Nanobody designs against a tail assembly chaperone

Target, the tail assembly chaperone: MEAIKLDIDTAVKLINDAIEERGEDYVYPKEPGRDCLYVHTDSVWDPDEEEYVYSEGTTPGCLVGLAFAKAGVPLEEFAPFEGSDAEALIDGFEAKGIVTDVDPKVKNLLYRAQFLQDSGSSWGQARKAAYAESLGCNPDGTMIDGN

Starting nanobody, numbered sequentially along the chain: QVQLQESGGGLVQAGGSLRLSCAASGNIDSIYVFGWYRQAPGKERELVASILYEFMKNYADSVKGRFTISRDNAKNTVYLQMNSLKPEDTAVYYCAAGEAGADGTPGTRESEYDYWGQGTQVTVSS

Folding the sequences together gives this model.
Amino acid sequence: MEAIKLDIDTAVKLINDAIEERGEDYVYPKEPGRDCLYVHTDSVWDPDEEEYVYSEGTTPGCLVGLAFAKAGVPLEEFAPFEGSDAEALIDGFEAKGIVTDVDPKVKNLLYRAQFLQDSGSSWGQARKAAYAESLGCNPDGTMIDGN
Amino acid sequence: QVQLQESGGGLVQAGGSLRLSCAASGNIDSIYVFGWYRQAPGKERELVASILYEFMKNYADSVKGRFTISRDNAKNTVYLQMNSLKPEDTAVYYCAAGEAGADGTPGTRESEYDYWGQGTQVTVSS
Repeated sequence: MEAIKLDIDTAVKLINDAIEERGEDYVYPKEPGRDCLYVHTDSVWDPDEEEYVYSEGTTPGCLVGLAFAKAGVPLEEFAPFEGSDAEALIDGFEAKGIVTDVDPKVKNLLYRAQFLQDSGSSWGQARKAAYAESLGCNPDGTMIDGN
Repeated sequence: QVQLQESGGGLVQAGGSLRLSCAASGNIDSIYVFGWYRQAPGKERELVASILYEFMKNYADSVKGRFTISRDNAKNTVYLQMNSLKPEDTAVYYCAAGEAGADGTPGTRESEYDYWGQGTQVTVSS
């Protein structure tokens, strides 16, 4: 696949498209005290082989997972980063050539959106706060600080 | 090295609408902000709207809710949709472009703009 230029326009588009798919009121379901999963897998532990057996049931999971999946990132690329935050995921994708030209504000943006999702916010609420904190704008792009 | 050409100006009745276009050419890959400025006779030139990338937008208080800035990177063109026009909107409108500047005040200062168009006249009659 061709590397994804991870600038502000790309990041906003991916976040907005993911939220459009699942809805602004969507709250990501996870067990308390667990990190979100970028990808939901259909795997079982095989006690005889002491390994996981993966199936074709893999689907994009949390906000950041769905965002990059919509950008064309193969779902198997997420596995090494499960349990890591979005900044570590992005660093890993950059090292593997999956993303390029990463804007520092985008790393913060995705980290904040993930953090808020994992704290129980709906995706619409997570976007609103992350856009305000990382970009200084409302969800529609208008700047919050008029001066 | 970057050229900006405005179009779409003209005479319109109060309450009407007009859409300005700004075609950008040259070494535009480093351009990160576009702005629309206007200057009425006897007044200083003022910011009307600015857009960073295709997403982050800023508007003068006098035009909020009536004007919309947008950018089409595929066509290298910036637009200003002007609705509910008033006689006080009469001015020469300038397109301007700048390379990345300081964080936190995106496109609100004239010094952030390196390239300017020749301007297009908008006249709003009562």

All structures and binding effects described here were predicted by computation, and none were measured.

Mutant 1. Phe55→Tyr/Asp103→Glu greatly reduced predicted binding relative to the starting design, which was the first reference. In that design, Phe55 of the binder's CDR2 loop lay against target Val12, Tyr131, Cys137, Asp140 and Gly141, while the binder's Asp103, in CDR3, had no lasting contact. The mutant could not be placed reliably on the target. Tyrosine adds a hydroxyl that is costly to bury without a partner, making position 55 the likelier cause, although the two changes were not separated.

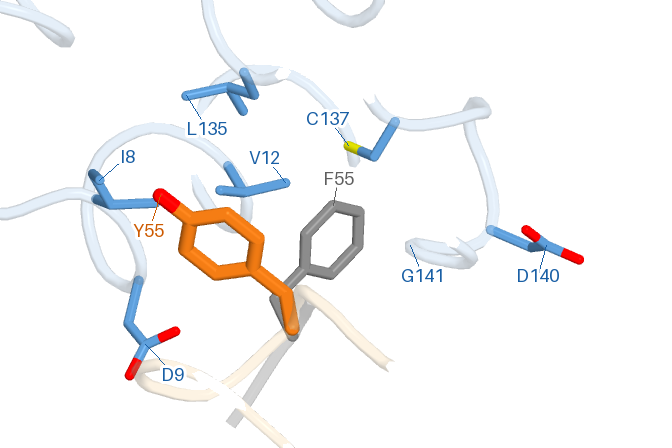
Phe55→Tyr laid onto the reference pose near target Val12, Cys137, Asp140 and Gly141, with the old side chain gray, the new one orange and target residues blue. Dashes in these pictures mark polar contacts in a single prediction; the text follows the consensus of the predictions, so the two can differ.

Mutant 2. Tyr53→Pro/Phe55→Arg also ranked far lower than the starting design, and its position on the target was uncertain. The changes removed two CDR2 rings: Tyr53, which had rested on Ile8 in a target helix, and Phe55. Proline restricts the backbone, and arginine puts a charge where a nonpolar ring had fitted, so either could have been responsible.

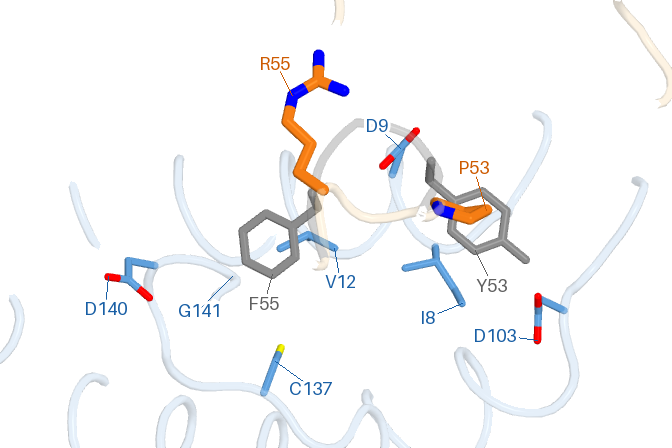
Phe55→Arg and Tyr53→Pro laid onto the reference pose, with target Ile8, Asp9, Val12 and Asp140.

Mutant 3. With Tyr53→Trp/Asp103→Ser, predicted binding was reduced, and the reference stayed the same. No dependable complex emerged. Since the binder's Asp103 had not engaged the target consistently, suspicion fell on position 53, where the larger indole may not have fitted against target Ile8 as tyrosine had.

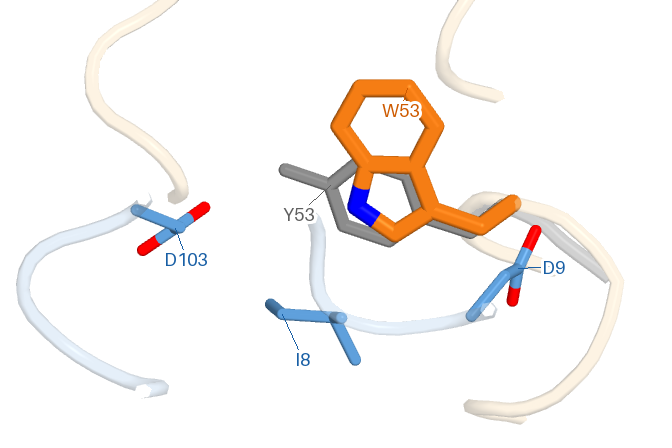
Tyr53→Trp with target Ile8, Asp9 and Asp103.

Mutant 4. Lys57→Arg/Asn58→Trp, both in CDR2, improved predicted binding and gave a new reference. Binder residue 57 kept its backbone-to-backbone hydrogen bonds with Gly141 and Met143 in a target loop, and as arginine it added a hydrogen bond to the backbone of target Asp140. Trp58 lay against target Met143, as Asn58 had, but offered the methionine a broader nonpolar face. The gain could have come from the extra bond, the packing or both.

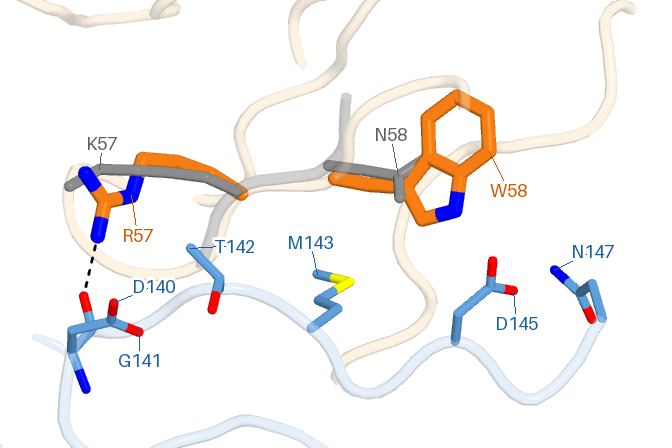
Lys57→Arg and Asn58→Trp with target Asp140, Gly141, Thr142 and Met143.

Mutant 5. Ala102→Gly/Asp103→Tyr ranked lower than mutant 4 and was dropped. Neither of these CDR3 positions held a persistent contact with the target before or after, so the contacts did not explain the loss.

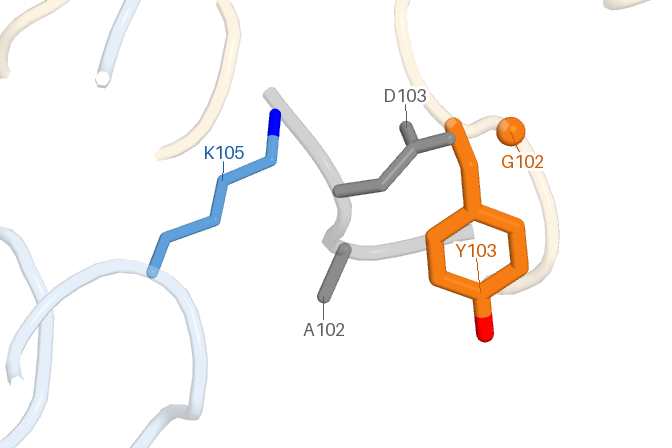
Asp103→Tyr and Ala102→Gly in the binder, with target Lys105.

Mutant 6. Predicted binding fell sharply against mutant 4 with Phe55→Gln/Trp58→His. In the reference, Phe55 had made its usual packing contacts and a backbone hydrogen bond to target Asp9, and Trp58 had touched target Met143. Both replacements were more polar and offered less nonpolar surface, which may be why the model found no convincing placement.

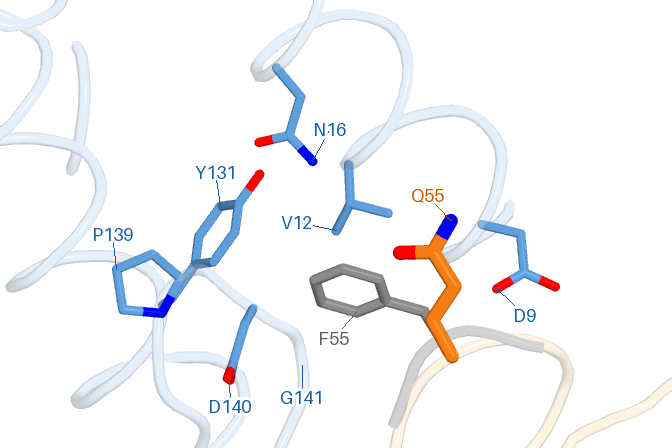
Phe55→Gln laid onto the reference pose, with target Asp9, Val12, Tyr131 and Asp140.

Mutant 7. Val33→Thr/Glu54→Thr ranked higher than mutant 4 and replaced it as the reference. Glu54, in CDR2, had hydrogen-bonded to target Asp9 through its backbone, but had also held a negative charge beside that acidic residue. Thr54 kept the backbone bond, removed the repulsion, and added a second hydrogen bond and packing against Asp9. In CDR3, Gly104 gained a backbone hydrogen bond to target Lys105, and Thr105 settled against target Met143. Residue 33, in CDR1, had no regular target contact in either form, so position 54 was the more plausible source of the gain.

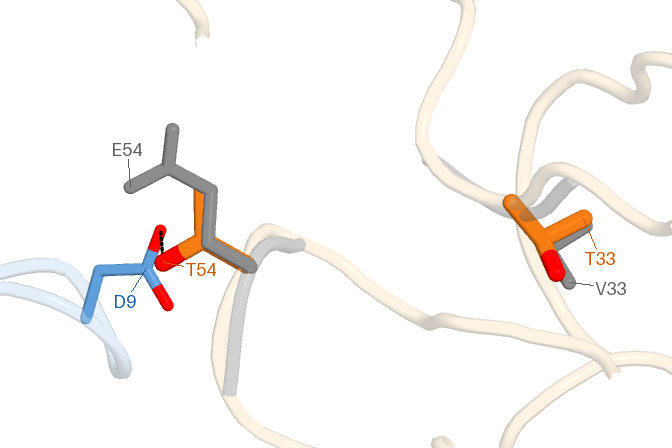
Glu54→Thr and Val33→Thr with target Asp9.

Mutant 8. Tyr53→Gly/Phe55→Arg/Pro106→Tyr left predicted binding far below that of mutant 7. All three original residues had been in the interface: Tyr53 against target Ile8 and Asp9, Phe55 in its site by target Val12 and Tyr131, and Pro106 of CDR3 against target Met143. With two rings gone from CDR2 and a bulky one added to CDR3, no reliable arrangement was found, and the loss could not be assigned to one change.

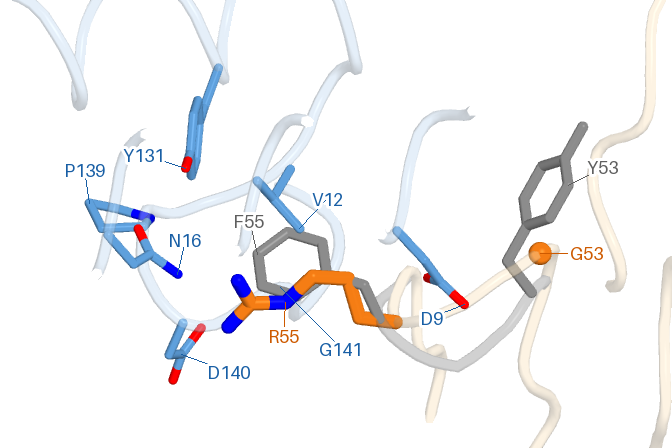
Phe55→Arg and Tyr53→Gly laid onto the reference pose, with target Asp9, Val12, Tyr131 and Asp140.

Mutant 9. Tyr32→Asn/Ala102→Gly/Gly104→Tyr improved predicted binding over mutant 7 and was carried forward. Gly104 had offered only its backbone bond to target Lys105. Tyr104 instead packed against target Ile8, Asp103 and Lys105 and hydrogen-bonded to that aspartate, as suits a ring with a polar tip. Binder Met56 also picked up contact with target Cys137. In exchange, Tyr53 and Phe55 lost their contacts with target Asp9, and the binder's Asp103 lost a backbone bond to target Lys105. Binder positions 32 and 102 stayed clear of the target, which pointed to Tyr104 without isolating it.

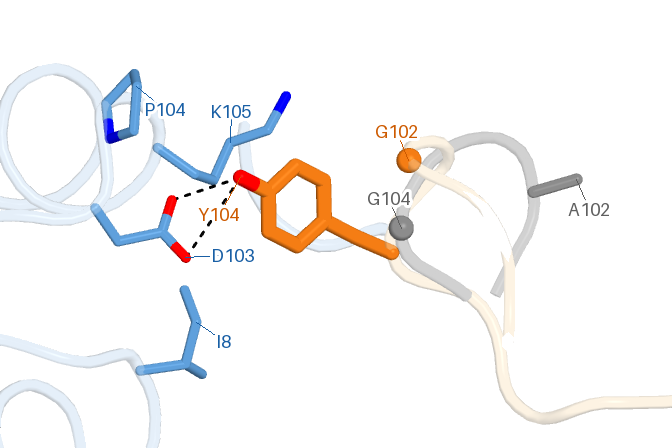
Gly104→Tyr and Ala102→Gly with target Ile8, Asp103, Pro104 and Lys105.

Mutant 10. Arg57→Lys/Gly101→Ser/Tyr104→Thr/Arg109→Gly ranked lower than mutant 9, which remained the reference. Thr104 still touched target Lys105 and gained packing and a hydrogen bond at target Leu135, but it no longer reached target Ile8 or Asp103. Lys57 lacked the bond to the target Asp140 backbone, and binder Thr105 came off target Met143. Small gains by binder Phe55 at target Asp9 and binder Asp103 at target Lys105 apparently did not compensate. Binder positions 101 and 109 had no stable contacts either way.

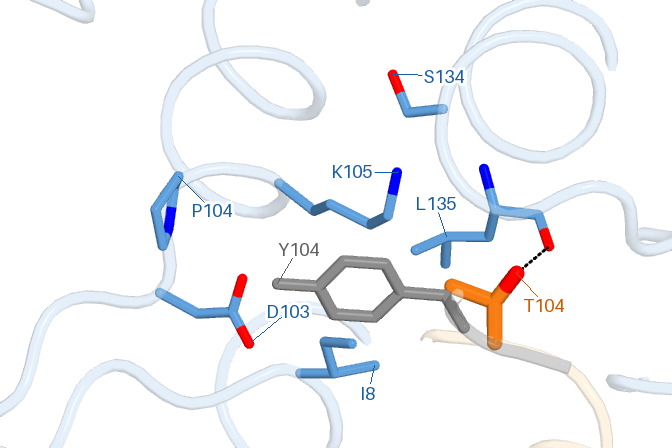
Tyr104→Thr with target Ile8, Asp103, Lys105 and Leu135.

Mutant 11. For Thr54→Tyr/Tyr59→Ser/Tyr104→Arg/Pro106→Ala, predicted binding was much reduced from mutant 9, and the binding geometry was unresolved. The changes replaced the small hydroxyl residue at target Asp9, the ring spanning target Ile8 and Asp103, and the proline against target Met143. Tyr59 had only grazed target Thr142. Crowding at Asp9, or a positive charge next to target Lys105, could have contributed.

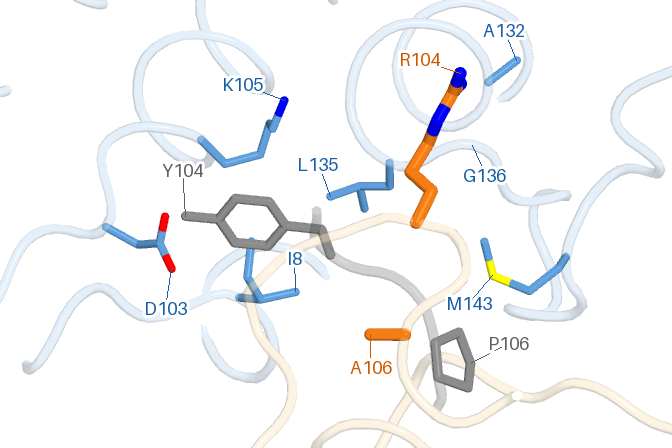
Tyr104→Arg and Pro106→Ala laid onto the reference pose, with target Ile8, Asp103, Lys105 and Met143.

Mutant 12. Thr54→Ser/Arg57→Lys/Tyr59→Ala/Thr105→Lys ranked higher than mutant 9 and became the reference. Ser54 kept both hydrogen bonds to target Asp9 while giving up threonine's packing, and framework Asn73 added another bond to the same aspartate. Unlike in mutant 10, Lys57 retained the bond to the target Asp140 backbone, and it also packed against target Gly141 and Thr142. Arginine was therefore not required there. Ala59 lost a marginal contact, and the binder's new Lys105 only brushed target Met143 and Asn147. The fuller bonding around Asp9 and the closer fit of Lys57 may have outweighed those losses.

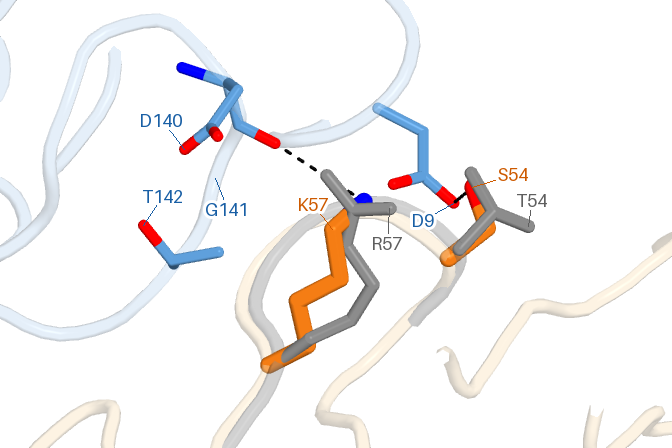
Arg57→Lys and Thr54→Ser with target Asp9, Asp140, Gly141 and Thr142.

Mutant 13. Tyr53→Asn/Ser54→Val/Phe55→Asn/Lys57→Asn greatly reduced predicted binding compared with mutant 12. It removed both CDR2 rings, the hydroxyl facing target Asp9, and the long side chain lying along target Gly141 and Thr142. The mutant had no trustworthy placement, probably because so much of the loop's binding surface changed at once.

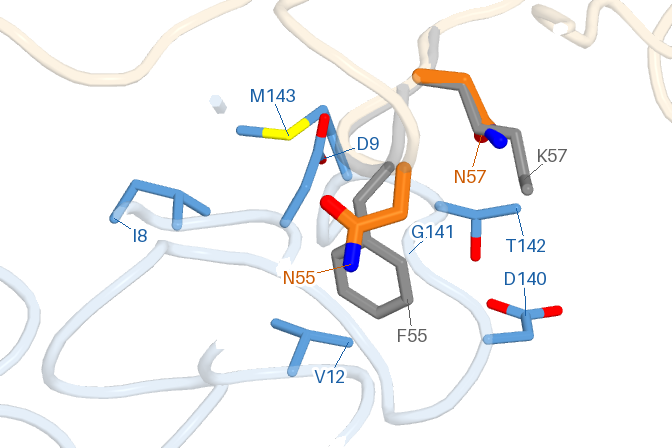
Phe55→Asn and Lys57→Asn laid onto the reference pose, with target Val12, Asp140, Gly141 and Met143.

Mutant 14. Ser54→Glu/Lys57→Thr/Tyr104→Thr/Pro106→Gly ranked far lower than mutant 12. Glu54 brought back the repulsion with target Asp9, which lost its bonds from the serine side chain and Asn73, though it gained one from the Phe55 backbone. Thr57 kept only the backbone pairing with target Gly141 and Met143, suggesting that the other contacts had needed a longer side chain. Thr104 and Gly106 made only glancing contact around target Met143, and binder Met56 came away from target Ile8. The loss was likely shared among these sites.

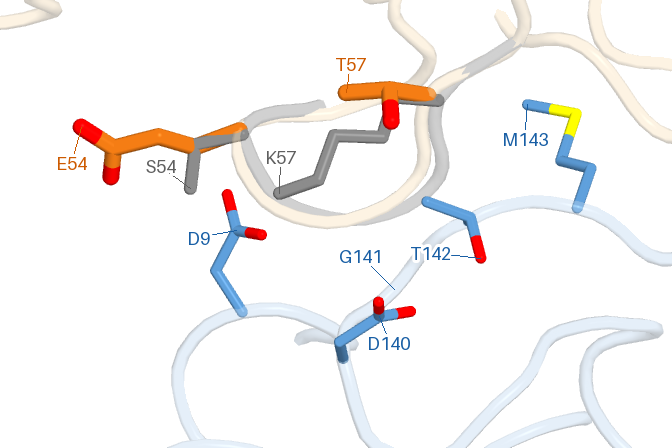
Lys57→Thr and Ser54→Glu with target Asp9, Asp140, Gly141 and Met143.

Mutant 15. Ser54→Arg/Phe55→Trp/Tyr104→Arg/Lys105→Ile caused a large reduction in predicted binding against mutant 12, and the complex could not be modelled with confidence. Arginine at 54 might have complemented target Asp9 in charge, but it is far larger than the serine that had bonded there. Tryptophan may likewise have overfilled the Phe55 site. Tyr104's contacts were given up too, whereas the binder's Lys105 had had little contact to lose.

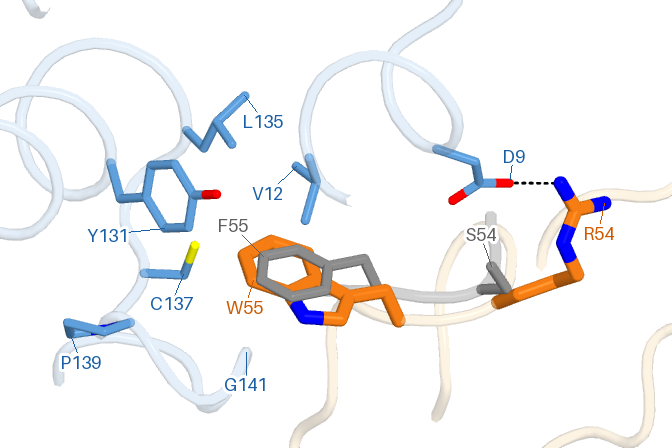
Phe55→Trp and Ser54→Arg with target Asp9, Val12, Tyr131 and Cys137.

Mutant 12 was the best design overall. It ranked far higher than the start and had a confidently predicted interface. Its net changes were Tyr32→Asn/Val33→Thr/Glu54→Ser/Asn58→Trp/Tyr59→Ala/Ala102→Gly/Gly104→Tyr/Thr105→Lys.

Final sequence: QVQLQESGGGLVQAGGSLRLSCAASGNIDSINTFGWYRQAPGKERELVASILYSFMKWAADSVKGRFTISRDNAKNTVYLQMNSLKPEDTAVYYCAAGEAGGDYKPGTRESEYDYWGQGTQVTVSS

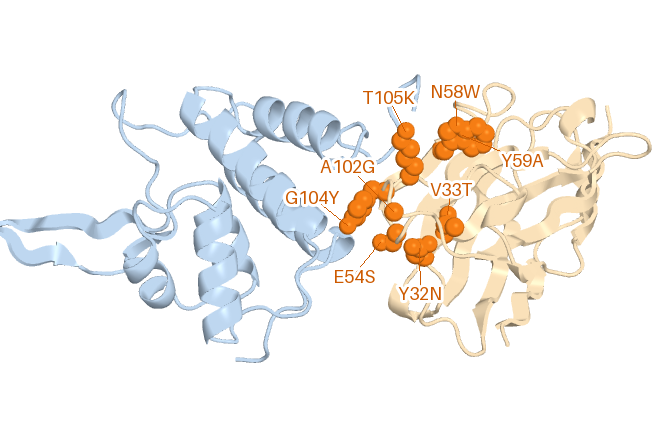
The whole final complex, with the target pale blue, the binder pale orange and side chains that differ from the start as orange spheres.

The predictions favored an interface built on CDR2. They favored Tyr53 against target Ile8, Phe55 in the site formed by target Val12, Tyr131, Cys137, Asp140 and Gly141, and the never-varied Met56 against target Ile8, Leu135, Cys137 and Met143. Target Asp9 was best met by a small hydroxyl residue, serine or threonine, at 54. At 57, a long basic side chain, lysine or arginine, could reach the target Asp140 backbone while the main chain paired with target Gly141 and Met143. In CDR3, the predictions favored Tyr104 across target Ile8, Asp103 and Lys105, with Pro106 against target Met143. The framework supplied Asn73's hydrogen bond to target Asp9 and a salt bridge from Lys64 to target Asp145.

The predictions argued against an acidic or bulky residue at 54, a short one at 57, and replacing Tyr53, Phe55, Tyr104 or Pro106. Every mutant that altered Phe55 ranked far lower, even with another aromatic residue in its place. Because changes always came in groups, each of these preferences remained an inference from the overall pattern.